Designing a minibinder against a jockey element polymerase

The target was the RNA-directed DNA polymerase from mobile element jockey of Amphibalanus amphitrite, possibly a single domain of it.

Target sequence: MLHILRTHIRPVLEYASVVWNTGYIDDLRSLEAVQRLWTRHIKDLQNMEYGDRLRQLNLFSVKGRLIRSDLIKCWKIFHSPGPIKPSDLWELSSERRTRGHQLKITVRRCQLDTRSRFFSERVVNEWNALPDSTVTSTSLAEFKSSLLKVLGDRLFDYFV

Starting binder, the first reference: MEEEEITEEEIEERFKEIKEIAKEVIDELKKNPDDLIAEIFILILLYLAFKIDKLAKTKKTKKLAKKRQDELFKLFYELLKEIKKKEKQ

Structure prediction before any mutation:
């Protein structure tokens, strides 16, 4: 069972992950539409607006989960030992004149549209905008709790 | 001259495969709730369930496809409730 998932279905999942990470809007709209349709089948919710269904279910939109997932991955790379180091993906900013946190990533001047969709490029502005208290969270649980407050209603904004 | 229709047997076979995979994906999400790949796969499985429903043309096949689709929706709704419960703890 698990072997079949990893050998026959995992390559399809990895392709979908590439699409998700590259930001192809039509594919993301399709995933959001699936969630929109499914939540309409939940009892007592079929007549609610999609955003209200998400809030009642405490279910983030597809769009919100992408942003959240990117920021969690970024935090893990900075704060957890693992095969990927921050220096493999990013240069840390050395400038102190900004009022940000201590782990700011250098924004590359020549960002082309094709590269801006990849995780390591698209996460930079969102990461740099986080409060210092969020970035310096000492556990994943603390980071997730802080991130929930920072993102707020953006977690329920959805692709149309 | 006639379009091929999905049969009851094909519906059962496809939903059996989808349900088996769904249980594995659910198990992975219970172990690692931040597995974005598994979350995307849930959406793909839901998409396939809706697509099978659209292929059902007869009253009999539509009823069967709807029944199997509802079983899958229940599995994912139960997962959502479990995740929601953990976030409060």
């Amino acid at each position: 069972m698990l072997h079949i998932l990893r050998t026959h279905i995992r390559p399809v999942l990895e392709y979908a992950s590439v699409v998700w990470n590259t930001g192809y809007i039509d594919d993301l709209r399709s995933l959001e539409a699936v969630q929109r349709l499914w939540t309409r089948h939940i009892k007592d919710l079929q007549n609610m607006e999609y955003g209200d269904r998400l809030r009642q279910l405490n279910l983030f939109s597809v769009k919100g989960r992408l942003i959240r997932s990117d920021l969690i991955k970024c935090w893990k790379i900075f704060h957890s030992p693992g095969p990927i180091k921050p220096s493999d993906l990013w240069e840390l900013s050395s400038e102190r004149r900004t009022r940000g946190h201590q782990l700011k990533i250098t924004v590359r001047r020549c960002q082309l549209d094709t590269r801006s969709r990849f995780f390591s490029e698209r996460v930079v502005n969102e990461w740099n905008a986080l409060p210092d208290s969020t970035v310096t969270s000492t556990s994943l649980a603390e980071f997730k709790s802080s991130l929930l407050k920072v993102l707020g209603d953006r977690l329920f904004d959805y692709f149309v | 001259m006639e379009e091929e229709e999905i049969t009851e047997e094909e519906i059962e076979e496809r939903f059996k495969e989808i349900k088996e995979i769904a249980k594995e994906v659910i198990d992975e999400l219970k172990k690692n709730p931040d597995d974005l790949i598994a979350e995307i796969f849930i959406l793909i499985l839901l998409y396939l369930a809706f697509k099978i429903d659209k292929l059902a043309k007869t009253k009999k096949t539509k009823k069967l496809a709807k029944k199997r689709q509802d079983e899958l929706f229940k599995l994912f709704y139960e997962l959502l409730k479990e995740i929601k419960k953990k976030e409060k703890q």

All structures and changes in binding described here were computed, and none was measured.

1. The first step mutated binder tyrosine 77 to leucine in helix 3, where the ring lay against target Ile42 and Leu57. Predicted binding was weaker, and the reference stood. Leucine reached only Ile42, the binder shifted, and its Ile21 left target Ile9. The smaller side chain probably could not span this hydrophobic patch.

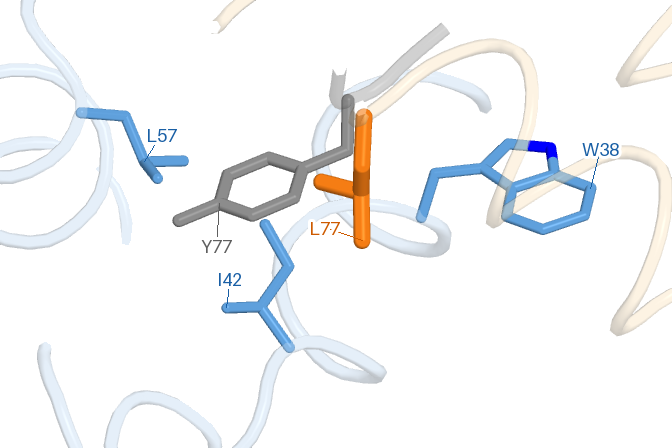
Tyrosine 77 to leucine beside target Trp38, Ile42 and Leu57, with the old side chain gray, the new one orange and target residues blue. Dashes in these pictures mark polar contacts in a single prediction; the description keeps to bonds found in a majority of the models.

2. Three binder mutations came together: glutamate 24 to arginine, leucine 46 to tyrosine and tyrosine 77 to tryptophan. The originals, one per helix, touched target Met1, Trp38 and the Ile42/Leu57 patch, respectively. The variant was far inferior by the score and was dropped. It could not be placed reliably, perhaps because larger rings crowded the interface.

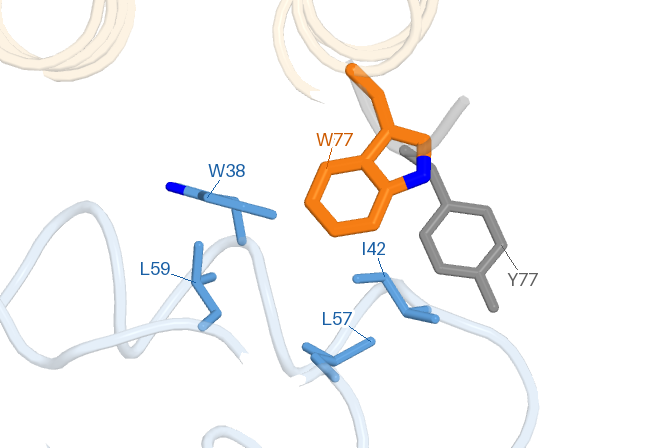
Tyrosine 77 to tryptophan, with target Trp38, Ile42, Leu57 and Leu59.

3. In binder helix 2, isoleucine 37 to leucine and leucine 46 to arginine replaced the partners of target Leu13 and Trp38. The pair was predicted to be strongly deleterious and was discarded. No dependable binding geometry emerged. Burying a charge beside Trp38 may have been costly, although neither mutation was tested alone.

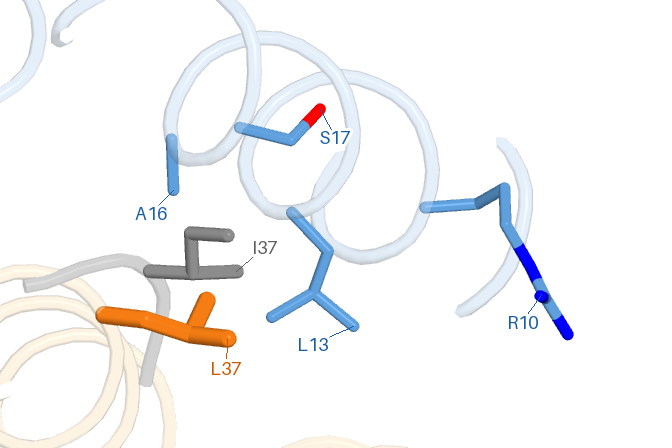
Isoleucine 37 to leucine, with target Arg10, Leu13, Ala16 and Ser17.

4. This step mutated binder aspartate 34 to asparagine and glutamate 39 to arginine. Asp34, in a loop, formed salt bridges with target Arg68 and Lys144, while Glu39 in helix 2 grazed target Arg65. Predicted binding was much weaker, so the reference remained. The binder's placement became uncertain, plausibly because two negative charges were removed and a positive one added near a basic patch.

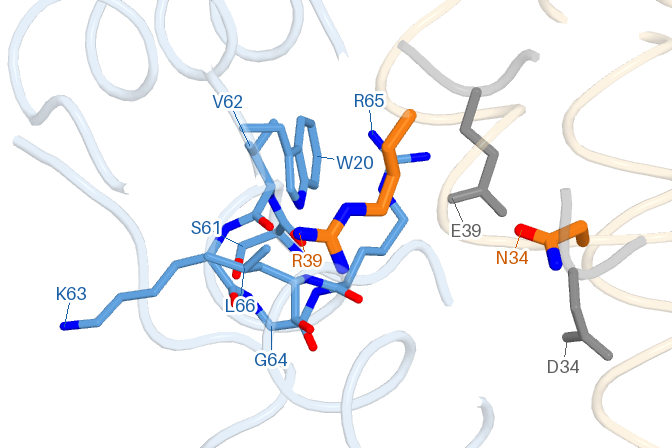
Aspartate 34 to asparagine and glutamate 39 to arginine, overlaid on the reference pose near target Trp20, Lys63 and Arg65.

5. Binder helix 3 received glutamine 69 to alanine, phenylalanine 73 to alanine and phenylalanine 76 to methionine. Both rings met target Trp38, and Phe73 also met target His41, which Gln69 only brushed. By the score this set was far inferior, and it was rejected. The model gave no trustworthy arrangement, possibly reflecting lost aromatic packing around Trp38.

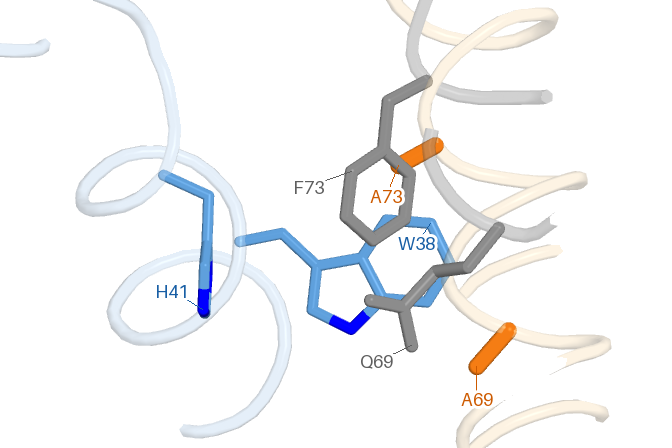
Phenylalanine 73 to alanine and glutamine 69 to alanine, with target Trp38 and His41.

6. Binder aspartate 34 to serine was paired with leucine 80 to glutamine. The aspartate bridged to target Arg68 and Lys144, and the leucine, in helix 3, rested against target Trp38 and Leu59. The modelled interface deteriorated sharply, and neither mutation was kept. New contacts could not be assigned, but losing either the charge or the hydrophobic packing could have been responsible.

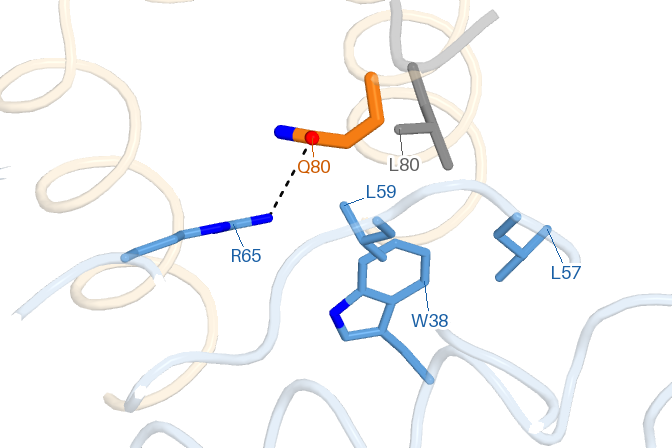
Leucine 80 to glutamine, with target Trp38, Leu57, Leu59 and Arg65.

7. Binder leucine 43 to isoleucine altered a helix 2 residue lying against target Leu31 and Gln35. The mutation was predicted to be deleterious and was set aside. The binding mode was left in doubt. Isoleucine branches nearer the backbone, which may suit both the helix and this site less well.

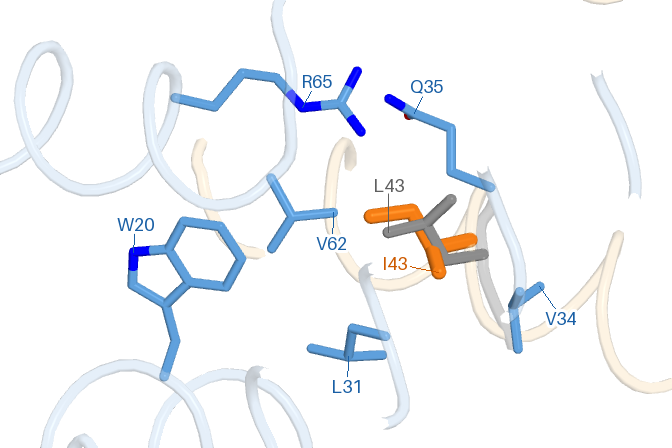
Leucine 43 to isoleucine among target residues including Leu31, Val34 and Gln35.

8. Near the end of binder helix 3, glutamate 87 to lysine replaced a hydrogen-bond partner of target Asn58. Predicted binding was stronger, and the variant became the reference. Lysine hardly reached Asn58, but the binder shifted: its Glu10 formed a salt bridge with target Arg6, and its Arg14 gained packing and a backbone hydrogen bond with target Leu5. Binder Ile40 lost target Ala16. The benefit probably came from this repositioning.

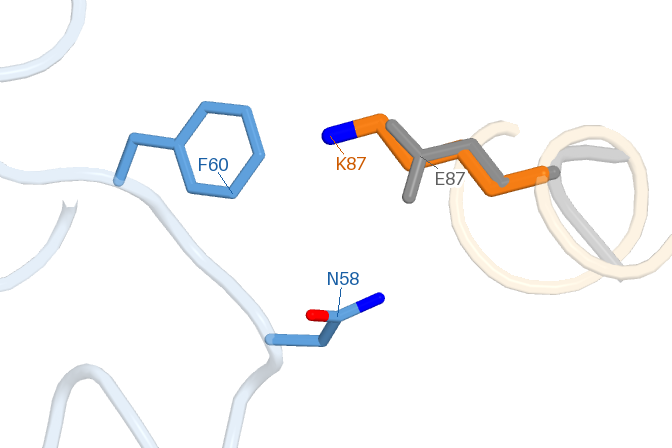
Glutamate 87 to lysine, with target Asn58 and Phe60.

9. This step mutated binder glutamate 17 to aspartate and leucine 45 to serine. Glu17 in helix 1 touched target His8 and Ile9, hydrogen-bonding to the latter's backbone, and Leu45 in helix 2 touched target Leu13. The result was far inferior by the score and was not retained. Neither new residue held a steady contact, and the shifted binder lost the salt bridge and hydrogen bond gained in step 8, despite some new helix 2 packing. Both replacements may have been too short.

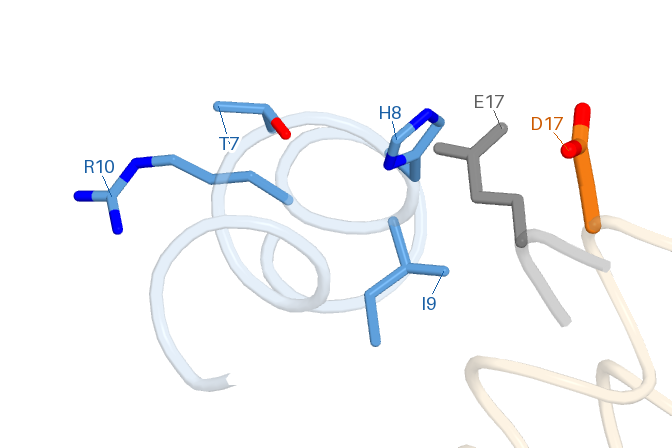
Glutamate 17 to aspartate, with target Thr7, His8, Ile9 and Arg10.

10. Binder tyrosine 47 to lysine accompanied lysine 84 to asparagine. Tyr47 in helix 2 contacted target Met1 and Val34, while Lys84 in helix 3 skimmed target Gln56 and Leu57. The modelled interface improved, giving a new reference. Lys47 kept Val34 and hydrogen-bonded to target Ser30, and Asn84 hydrogen-bonded to target Asn58 and the Leu57 backbone. Binder Leu46 gained Val34, and binder Leu80 exchanged target Trp38 for Leu57. The polar contacts probably helped, though the two contributions could not be separated.

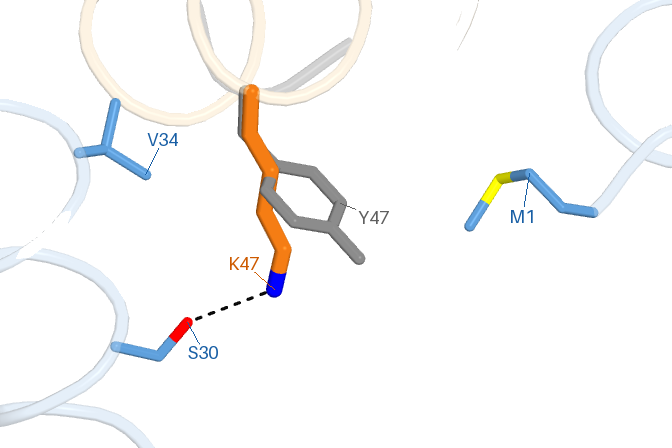
Tyrosine 47 to lysine, with target Met1, Ser30 and Val34.

11. Binder phenylalanine 76 to alanine replaced a helix 3 ring adjoining target Trp38. Predicted binding became much weaker, and phenylalanine stayed. Alanine still touched Trp38, but the binder moved, forming contacts elsewhere while its Glu10 and Arg14 lost target Arg6 and Leu5. The ring's bulk apparently helped to set the binder's orientation.

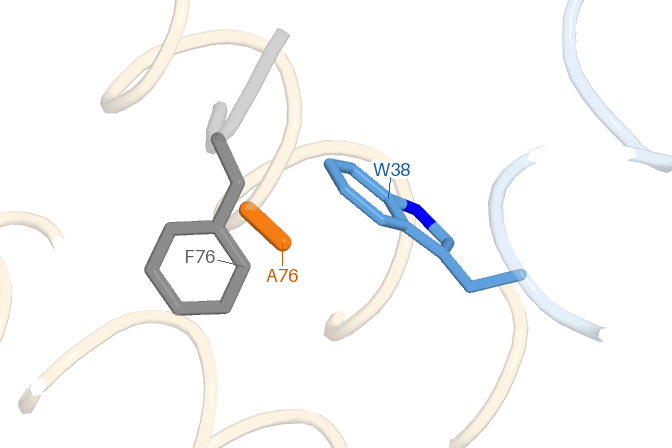
Phenylalanine 76 to alanine, with target Trp38.

12. In binder helix 2, isoleucine 44 to leucine changed a residue touching target Leu13 and Ala16. It was predicted to be neutral and was not adopted. Leucine kept Ala16 and traded Leu13 for target Leu31, while binder contacts with target Leu5, His8 and Ile9 thinned. This hydrophobic site seemed to accept either isomer.

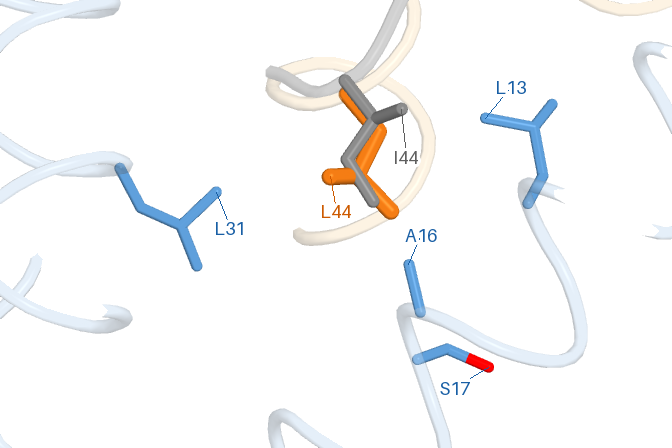
Isoleucine 44 to leucine, with target Leu13, Ala16, Ser17 and Leu31.

13. Binder helix 2 received isoleucine 37 to aspartate, phenylalanine 41 to lysine and leucine 48 to phenylalanine. The old residues touched target Ser17, Leu13 and Ile9, respectively. This variant was superior by the score and became the reference. Each position kept its partner, Phe48 added target Val12, and binder Ile40 gained target Leu31, although binder Glu17 lost target His8. The ring may have filled more space, and the charges may have suited partly exposed sites, but no mutation was isolated.

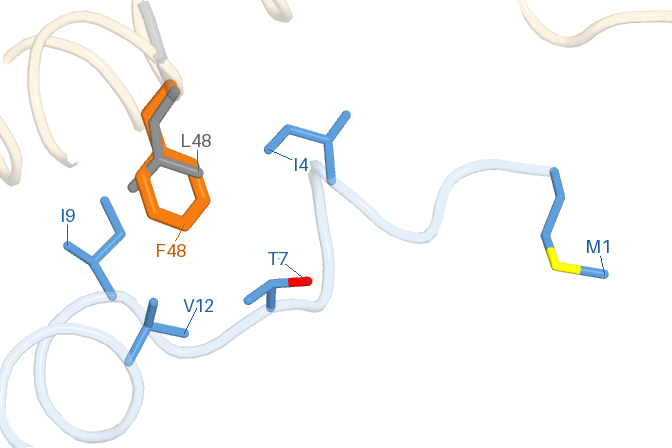
Leucine 48 to phenylalanine near target residues including Ile4, Ile9 and Val12.

14. This step combined binder leucine 43 to isoleucine, leucine 45 to arginine and asparagine 84 to serine. Leu43 met target Leu31 and Gln35, Leu45 grazed target Ile9 and Leu13, and Asn84 hydrogen-bonded to target Leu57 and Asn58. The modelled interface deteriorated greatly, and the set was dropped. No reliable placement was found. Isoleucine 43 had been unfavorable alone in step 7, and the other mutations may have added to its cost.

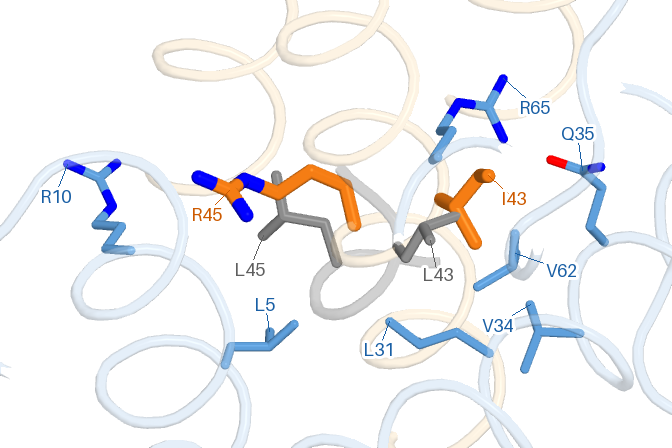
Leucine 43 to isoleucine and leucine 45 to arginine near target residues including Arg10, Leu31 and Gln35.

15. Binder tyrosine 77 to phenylalanine removed the hydroxyl from a ring now touching only target Ile42. Predicted binding was about the same, and the reference stood. Phenylalanine preserved that contact, though binder Asp34 lost its packing against target Lys144. Together with step 1, this suggested that the ring mattered more than the hydroxyl.

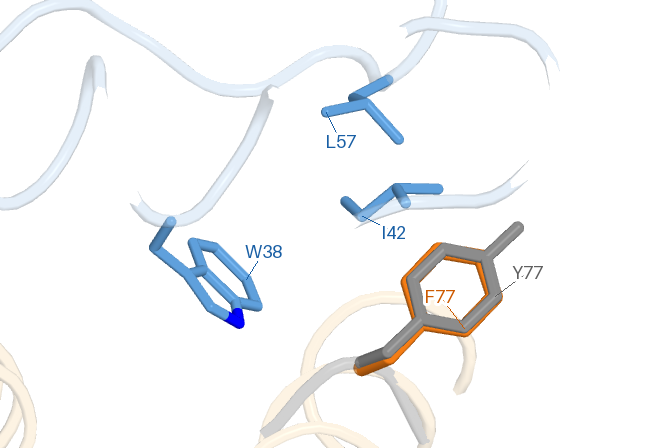
Tyrosine 77 to phenylalanine, with target Trp38, Ile42 and Leu57.

16. In the binder's N-terminal loop, glutamate 4 to lysine reversed a charge in marginal contact with target Leu2. The variant was comparable by the score and was not carried forward. Lysine found no lasting partner, so this position probably contributed little.

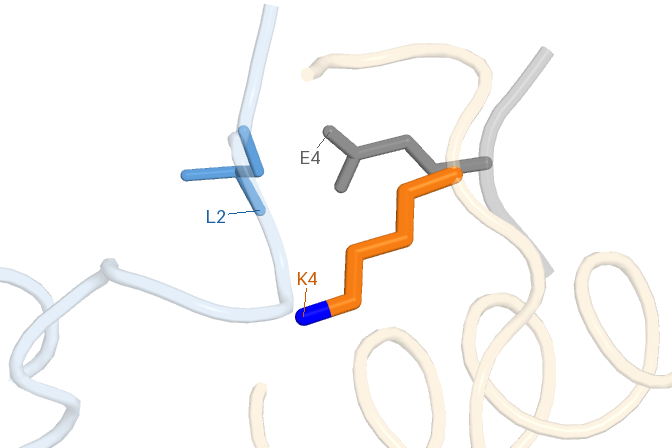
Glutamate 4 to lysine, with target Leu2.

17. Binder arginine 14 to isoleucine replaced a helix 1 residue that lay along target Leu5 and Ile9 and hydrogen-bonded to the backbone of target Thr7. The mutation was predicted to be neutral, and arginine remained. Isoleucine kept only Leu5, which binder Phe48 now also reached. That added packing may have offset the lost contacts.

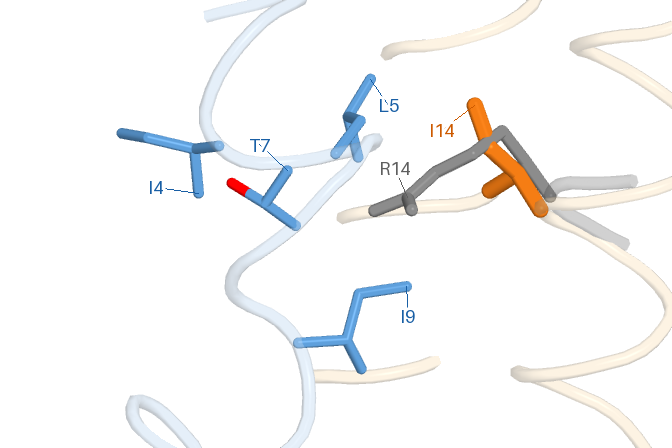
Arginine 14 to isoleucine, with target Ile4, Leu5, Thr7 and Ile9.

The best design was the reference from step 13, whose predicted binding was far stronger than that of the starting binder. Its new residues were Asp37, Lys41, Lys47, Phe48, Asn84 and Lys87.

Final binder: MEEEEITEEEIEERFKEIKEIAKEVIDELKKNPDDLDAEIKILILLKFAFKIDKLAKTKKTKKLAKKRQDELFKLFYELLKEINKKKKQ

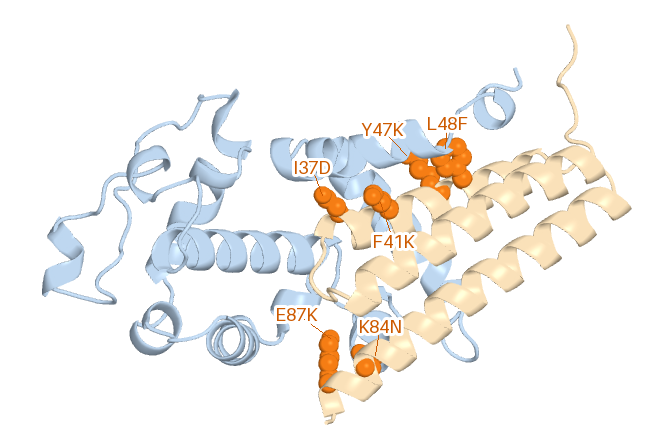
The final complex, with the target pale blue, the binder pale orange and side chains differing from the start as orange spheres.

For this target, the predictions favor a hydrophobic core built on binder helices 2 and 3. Binder Leu46, Phe50, Phe73 and Phe76 surround target Trp38, while a six-membered aromatic ring at binder position 77 meets target Ile42, and binder Leu80 covers target Leu57 and Leu59. Binder Leu36, Ile40, Leu43, Ile44 and Phe48 extend this surface across target Trp20, Leu31, Ala16, Leu13 and Ile9, and helix 1 adds packing around Ile9.

Around the core, they favor acidic binder residues at 34 and 39, facing target Arg68, Lys144 and Arg65, and hydrogen-bonding side chains at 47 and 84, facing target Ser30 and Asn58. The evidence for these came from combined mutations, whereas lysine at binder position 87 was favored on its own. Binder positions 4, 14 and 44 tolerated the substitutions tried. The predictions argue against shrinking the binder's rings at 76 and 77 or placing isoleucine at 43 and, less certainly, against charged or polar residues at 46 and 80 or removing the acids beside the target's basic patch.